The target was a DUF3090 family protein from Actinomycetota, possibly a single domain of it. Its site combined a helical surface, a set of strands rich in glutamate, and neighbouring loops. The binder was a 114-residue nanobody, numbered here sequentially along its chain rather than by an antibody scheme.

Target sequence: MGESVEFESVEFITAGAVGEPGERAFYVQAEGEGQRVALLAEKTQIRSLAQLAQELLGRAGITVTPDDLDEASQRLREPVEPWWRAGSMSLGMDDEAERFVLEVEELPEELDPAEEPGEARFWMTREQLTALAAYAAYAVEAGARETCRLCSRPIDPVEGHVCPAQNGHGPLTT

Starting nanobody: QVQLQESGGGLVQAGGSLRLSCAASGSNFIPGRMGWYRQAPGKQREFVAISLLARTIYAGSVKGRFTISRDNAKNTVYLQMNSLEPEDTAVYYCNVRLRGQDYWGQGTQVTVSA

Predicted complex (target, then binder):
């Protein structure tokens, strides 16, 4: 039986990955009311969540753009100790499209039929969901290209990479 | 309240195909769990297929023949039913789970003739 929580106004929320390339683990993480909660997810679930967030924000007239990416503020806060594995994820908004909620149910793997799955509800602002969507999309795509260990920028397999942390400021990818 | 509208049912010969659609009304949400159930005359409603965003689960009797899919922009779930058999004859119901509650459509009749 998984734990359940509802944060009426998260202090922090993100969806992304930690770990080395090829060994990344993906999570949804939120903080509120003096608690930190992490839920284990698969890469495809985080990709889907980013797409759901973009779709719902779009209904509210908001387009998520690269300028919304704030990697430093959206990184998962370590250590990441997940409560349970995420199953379904739903997104909702209020009538004014100012408050948004992420609802996550525990994955019903081999649970006893009489046992109820854990549930998490994370209420956030429009700005928090926008940042989550941008970062989640970035985190999913970061594994598709090799990255520089010094600056964390993608290395283009054809044009290579000029590392801004060392000496150059040329085109990094195409 | 979530309201669900199924369509796409009808009469088809054994071996044929049908595609069911179910649109969830409302623009303020995108459900994570959407699915299909069916009820044959004189039987209890039974599970057919469920979509959990990145995962799908099928009843053994339909696996390999039925495919569930979704279009989140339209809050719509689909059931592609191939290689239909007379035993697939039933009223098919759309299901959405949101905030721990299950919502059901009115159902659409599928009849498979021998």
């Amino acid at each position: 039986m998984g734990e359940s929580v509802e944060f009426e106004s998260v202090e922090f929320i993100t969806a992304g990955a930690v770990g080395e390339p090829g060994e990344r683990a993906f999570y949804v993480q939120a903080e509120g009311e003096g608690q930190r909660v992490a839920l284990l997810a698969e890469k495809t679930q985080i990709r889907s969540l980013a797409q759901l967030a973009q779709e719902l924000l779009g209904r509210a007239g908001i387009t998520v753009t690269p300028d919304d990416l704030d990697e430093a503020s959206q990184r998962l806060r370590e250590p990441v100790e997940p409560w349970w594995r995420a199953g379904s994820m739903s997104l909702g908004m209020d009538d004014e499209a100012e408050r948004f909620v992420l609802e996550v149910e525990e994955l019903p793997e081999e649970l006893d039929p009489a046992e109820e799955p854990g549930e998490a509800r994370f209420w956030m602002t429009r700005e928090q969901l926008t940042a989550l969507a941008a970062y989640a999309a970035y985190a999913v795509e970061a594994g598709a290209r090799e990255t520089c260990r010094l600056c964390s920028r993608p290395i283009d397999p054809v044009e290579g990479h000029v590392c801004p942390a060392q000496n150059g400021h040329g085109p990094l990818t195409t | 309240q979530v309201q669900l509208q199924e369509s796409g049912g009808g009469l088809v010969q054994a071996g044929g195909s049908l595609r069911l659609s179910c649109a969830a009304s409302g623009s303020n949400f995108i459900p994570g769990r959407m699915g299909w159930y069916r009820q044959a005359p004189g039987k209890q409603r039974e599970f057919v297929a469920i979509s959990l965003l990145a995962r799908t689960i099928y009843a053994g009797s339909v696996k390999g023949r039925f495919t569930i899919s979704r279009d989140n922009a339209k809050n719509t779930v689909y059931l592609q039913m191939n290689s239909l058999e007379p035993e697939d004859t039933a009223v098919y119901y759309c299901n959405v789970r949101l905030r721990g509650q299950d919502y059901w459509g009115q159902g659409t009749q599928v009849t498979v003739s021998a």

In the starting design, the binder's CDR1 loop lay between the target helix bearing L52 to R59 and the target strand running from M89 to M93. CDR2 met the target around T44, Q45 and S48, while CDR3 reached target E103 and E105. Nothing was measured in a lab; all structures and outcomes were computed.

## Candidate 1: I30T and G32I

Two CDR1 replacements, I30T and G32I, brought a large predicted loss. Binder I30 had nestled against target L52, E55, L56 and R59, and the backbone of binder G32 had hydrogen-bonded to target M89 and S90. The variant could not be placed reliably. Lost hydrophobic surface or crowding at the strand may have been responsible.

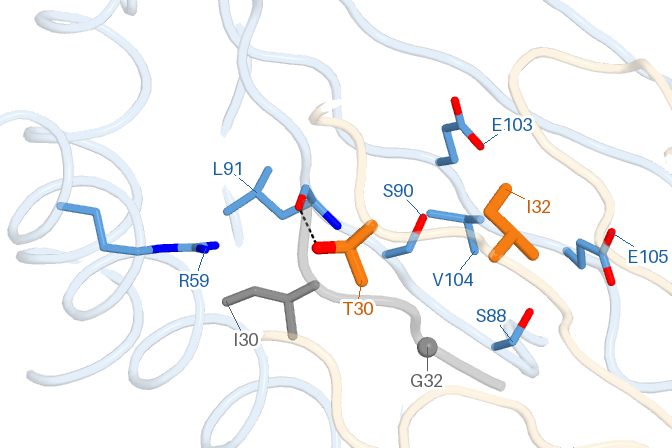
I30T and G32I near target R59, S90, L91 and E103, with old side chains gray, new ones orange and target residues blue. Each close-up shows one of several predicted models, with close polar atoms joined by dashes; only those that persist from model to model count as bonds in the text.

## Candidate 2: S27G and P31F

With S27G and P31F, also in CDR1, the design ranked far lower. Binder S27 had hydrogen-bonded through its backbone to target R59, while binder P31 only grazed target M89 and S90. No dependable pose emerged. Adding glycine and removing proline could each have loosened the loop.

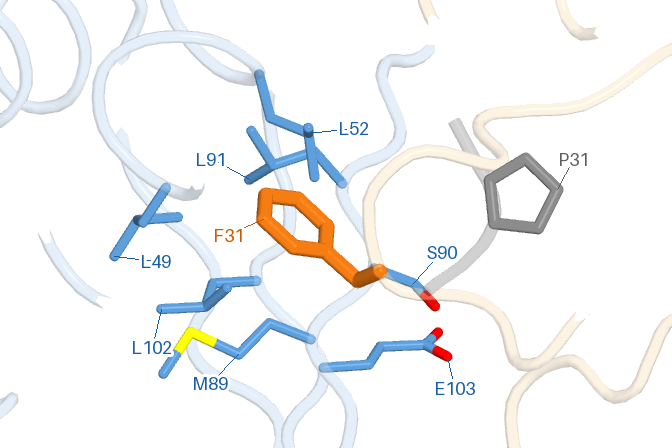
P31F laid onto the earlier design's pose, near target L52, M89, S90 and L91.

## Candidate 3: S27T

S27T left predicted binding about the same. The backbones at binder positions 27 and 29 let go of target R59, but binder F29 now rested against target L91, G92 and V101. The new packing may have offset the lost hydrogen bonds. The starting design remained the running best.

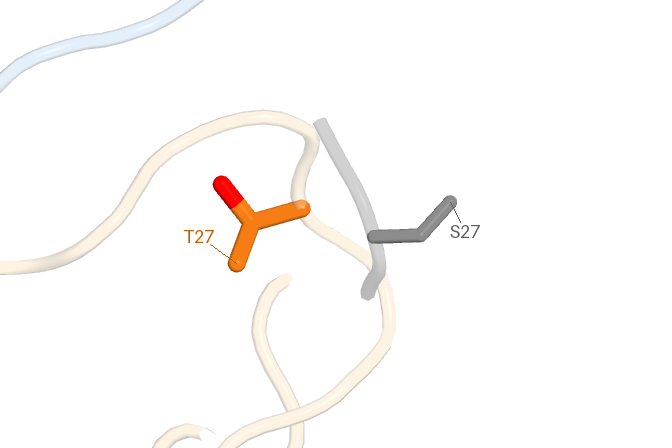
S27T, with the old binder laid onto the new pose and no target residue close enough to draw.

## Candidate 4: L52K

The CDR2 replacement L52K was strongly disfavored by the calculation. The binder's L52 had only brushed target G87 and S88, and the lysine variant had no trustworthy pose. Such light contact did not explain so large an effect, though a charge may have been hard to accommodate there.

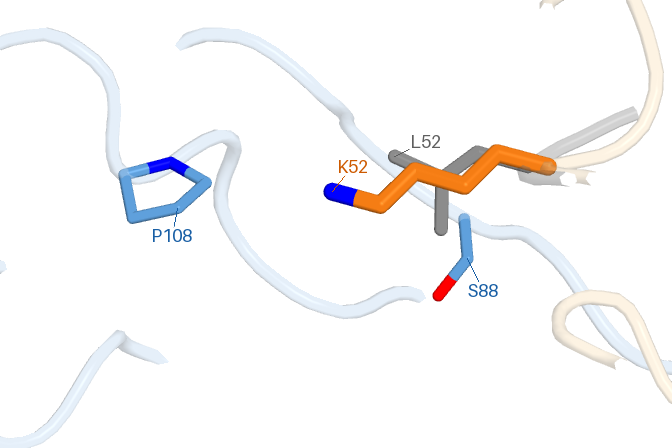
Binder L52K beside target S88 and P108.

## Candidate 5: I30T and R99L

Pairing I30T with R99L in CDR3 gave a design predicted to bind much more weakly. Binder T30 kept its backbone bond to target L91 but, on the helix, packed only against target L52. Binder L99 gave up a salt bridge to target E103, retained the backbone bond and leaned on target V101. New salt bridges from binder R33 and R97 to target E105 and E119, respectively, evidently did not compensate.

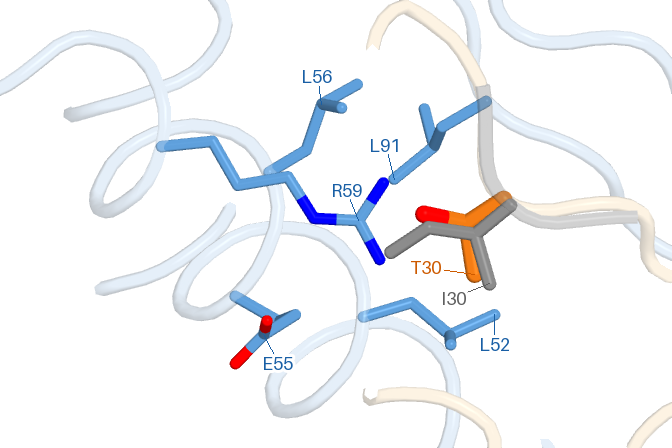
I30T among target L52, E55, L56, R59 and L91.

## Candidate 6: S27W and N28D

S27W with N28D was expected to hurt badly. Binder W27 hardly reached target R59. Binder N28 had packed on target M93 and hydrogen-bonded to target D95; aspartate kept just the backbone pairing with M93 and put a negative charge beside D95. Repulsion was a plausible cause, but the tryptophan could also have contributed.

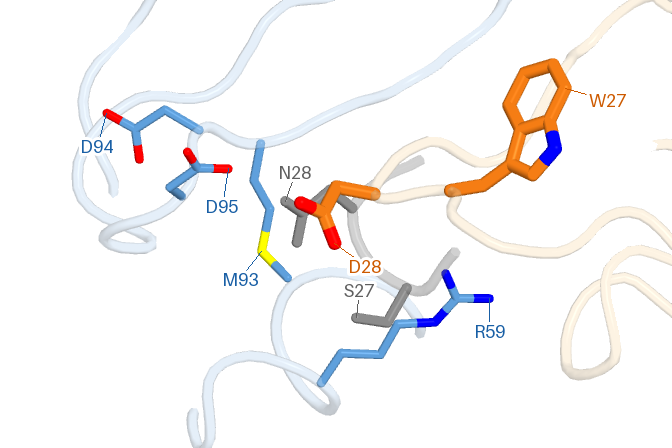
S27W and N28D near target R59, M93, D94 and D95.

## Candidate 7: R99K

R99K made no appreciable difference to the ranking and was not kept. Binder K99 preserved the backbone hydrogen bond to target E103 and packed against that residue in place of the salt bridge. This suggested that the charge pair was dispensable.

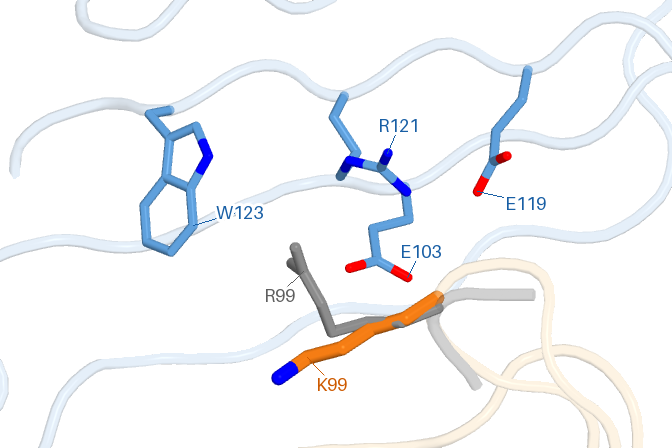
R99K near target E103, E119, R121 and W123.

## Candidate 8: R55I and R99L

R55I in CDR2, together with R99L, yielded a predicted gain. Binder R55 had formed a salt bridge with target E42 and packed on target L107, whereas isoleucine lightly touched target Q45 and L107. Binder L99 packed on target E103, and its backbone bonded to both E103 and target R121. Removing a positive charge near R121 may have helped, but neither replacement could be credited alone. Both were carried forward in the new running best.

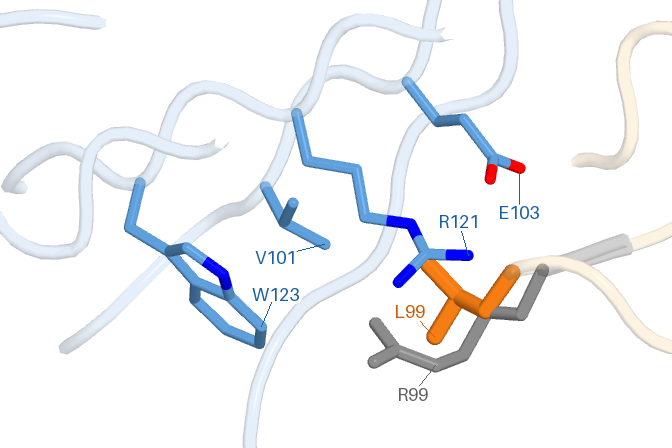
R99L near target V101, E103, R121 and W123.

## Candidate 9: S27D and I55M

A steep predicted loss followed S27D and I55M. Binder S27 had made its backbone bond to target R59, and binder I55 had sat loosely by target Q45 and L107. Without a reliable pose for the variant, the contacts left the cause open.

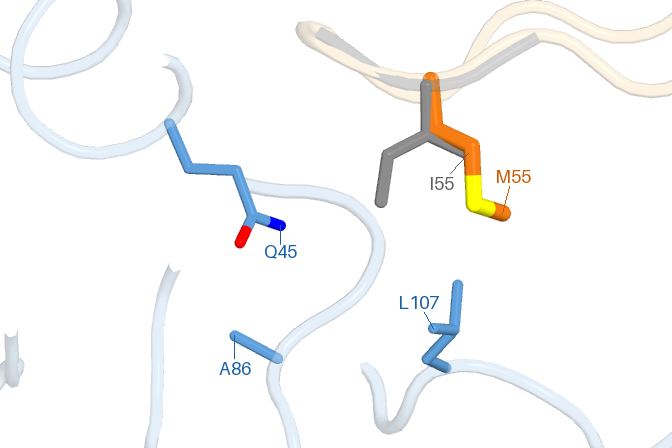
I55M laid onto the earlier design's pose, near target Q45, A86 and L107.

## Candidate 10: F29D and P31H

The calculation heavily disfavored F29D with P31H, and offered no convincing pose. Binder F29 had bonded through its backbone to target R59, and binder P31 had skimmed the target strand. These residues flanked binder I30, so replacing them with polar ones may have disturbed the loop that positioned it.

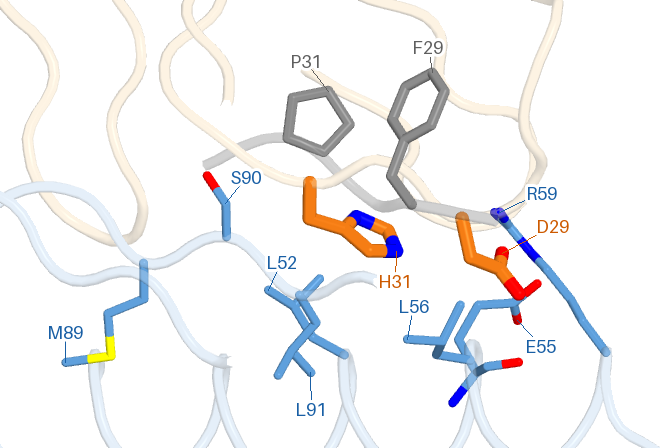
F29D and P31H laid onto the earlier design's pose, near target L52, R59, M89 and L91.

## Candidate 11: A54G

A54G in CDR2 ranked lower. The methyl group of binder A54 had fitted against target T44 and Q45. Glycine exchanged that packing for a backbone hydrogen bond to T44, and binder I57 gained contact with target L111. The small nonpolar contact, or alanine's greater rigidity, seemed to be worth more.

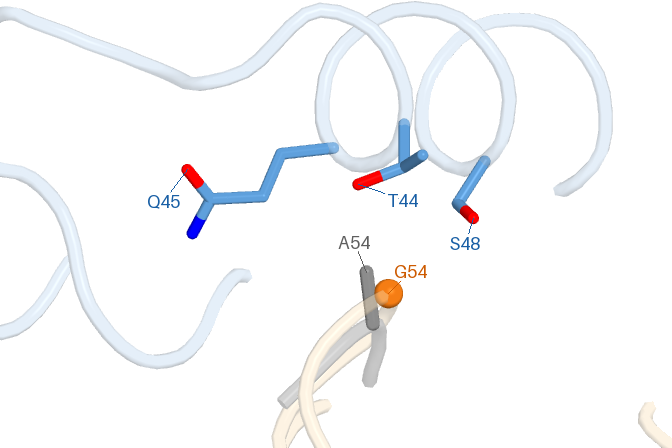
A54G beside target T44, Q45 and S48.

## Candidate 12: N28Y

Predicted binding held level with N28Y, so the running best stayed. Binder Y28 maintained the backbone pairing and packing with target M93, and lay against target D95 instead of hydrogen-bonding to it. The position apparently had room for a large neutral side chain.

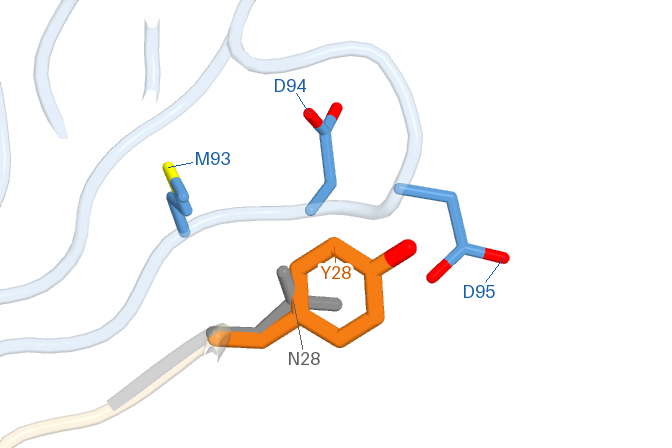
N28Y beside target M93, D94 and D95.

## Candidate 13: I30S and I55Y

The design carrying I30S and I55Y was predicted to bind far more weakly. Binder S30 hydrogen-bonded to target R59 and kept the backbone link to target L91, but isoleucine's packing on the helix was gone. Binder Y55 made fuller contact with target Q45 and L107. The lost packing was the likelier cause, although this pair could not establish that.

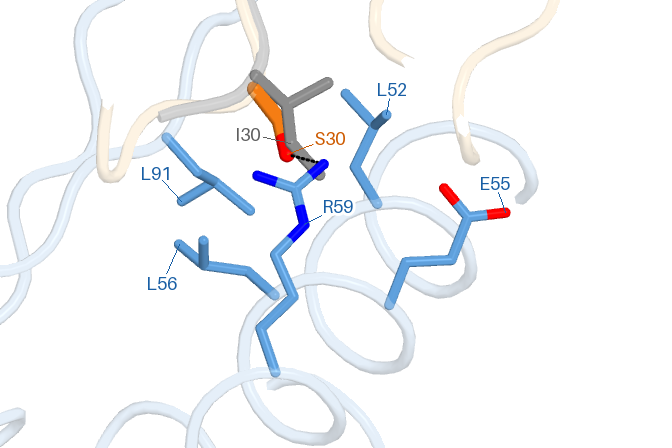
I30S among target L52, E55, L56, R59 and L91.

## Candidate 14: S27R

With S27R, the nanobody was predicted to bind more tightly. Binder R27 made the same backbone hydrogen bond to target R59 as serine had, so the contacts did not explain the gain. A positive charge may have suited this acidic target at longer range. The design became the running best.

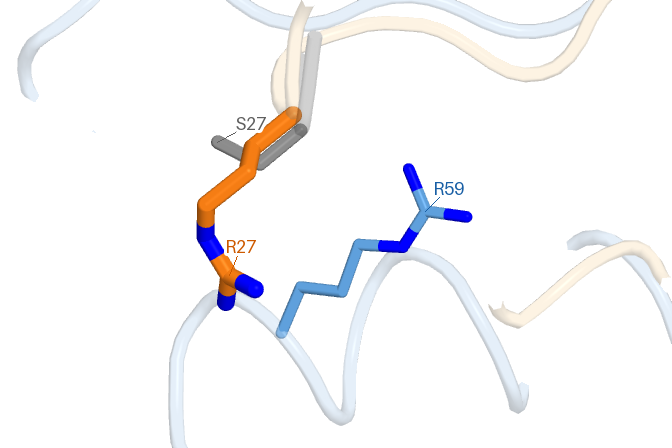
S27R beside target R59.

## Candidate 15: R27S and I30T

R27S combined with I30T ranked far below the running best. The variant lacked both the arginine just gained and the isoleucine that had covered the target helix, and it had no credible pose. Both changes probably cost something.

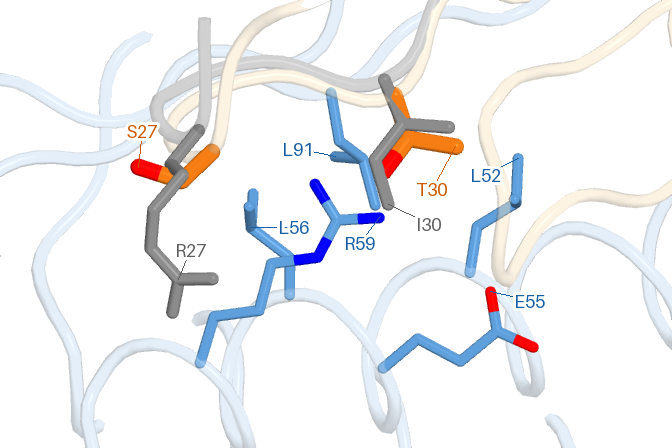
R27S and I30T near target L52, E55, L56, R59 and L91.

## Candidate 16: F29L

F29L was expected to hurt. Binder L29 retained the backbone bond to target R59, while binder R27 added a bond to the backbone of R59 and binder L53 packed on target M89. These contacts did not account for the loss; perhaps the aromatic ring had helped shape CDR1.

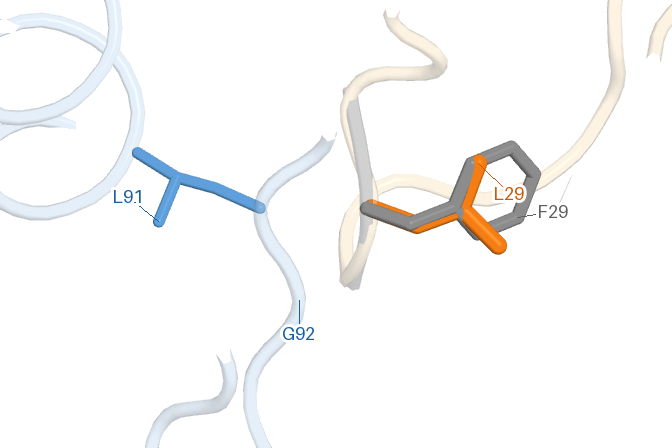
F29L near target L91 and G92.

## Candidate 17: I30T

On its own, I30T produced a large predicted loss. Binder T30 still paired with the backbone of target L91 and packed on target L52, but no longer covered target E55, L56 or R59. Elsewhere, binder R27 and L53 gained contacts and binder R97 lost its packing on target E105. Threonine is branched like isoleucine but shorter and polar, so it probably filled this hydrophobic patch poorly. That could explain much of the loss in the earlier pairs that altered this position.

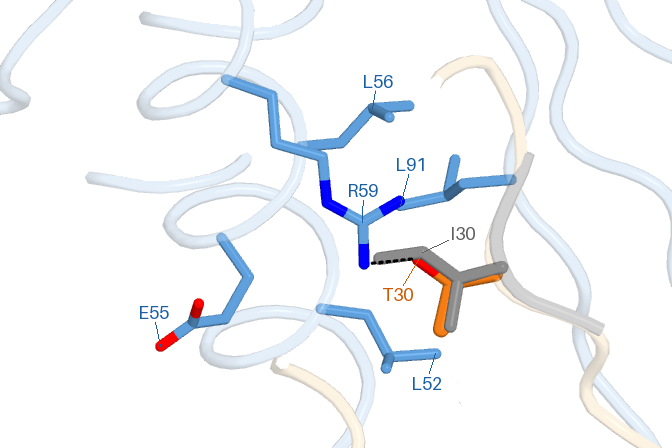
I30T beside target L52, E55, L56, R59 and L91.

## What the target wants

The overall best was candidate 14, carrying S27R, R55I and R99L. It ranked higher than the starting design, and its predicted interface was moderately confident.

Final nanobody: QVQLQESGGGLVQAGGSLRLSCAASGRNFIPGRMGWYRQAPGKQREFVAISLLAITIYAGSVKGRFTISRDNAKNTVYLQMNSLEPEDTAVYYCNVRLLGQDYWGQGTQVTVSA

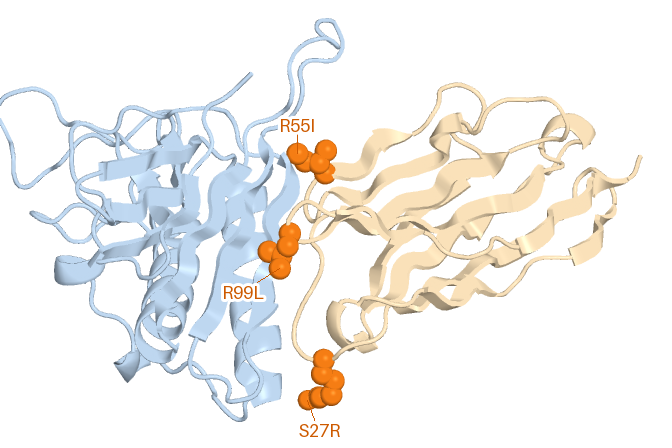
The final complex, with the target pale blue, the binder pale orange and side chains that differ from the start as orange spheres.

Above all, the predictions favored hydrophobic isoleucine at binder position 30, seated on target L52, E55, L56 and R59. Around it, the CDR1 backbone bonded to target R59, S90, L91 and M93. Binder position 27 did best with arginine, position 29 preferred phenylalanine to leucine, and position 28 accepted neutral asparagine or tyrosine.

In the binder's CDR2, the predictions favored leucine over lysine at 52 and alanine over glycine at 54. Nonpolar I55 and L99 were favored as a pair, with the L99 backbone engaging target E103 and R121. Binder L53, N72 and N75 on the helix, and binder R97 against target E105 and E119, also supported the modelled interface but were never varied.

The clearest things to avoid were a small polar residue at binder position 30 and lysine at 52. Replacing binder P31 or G32, or putting aspartate at 27, 28 or 29, also accompanied large predicted losses, though only in paired replacements.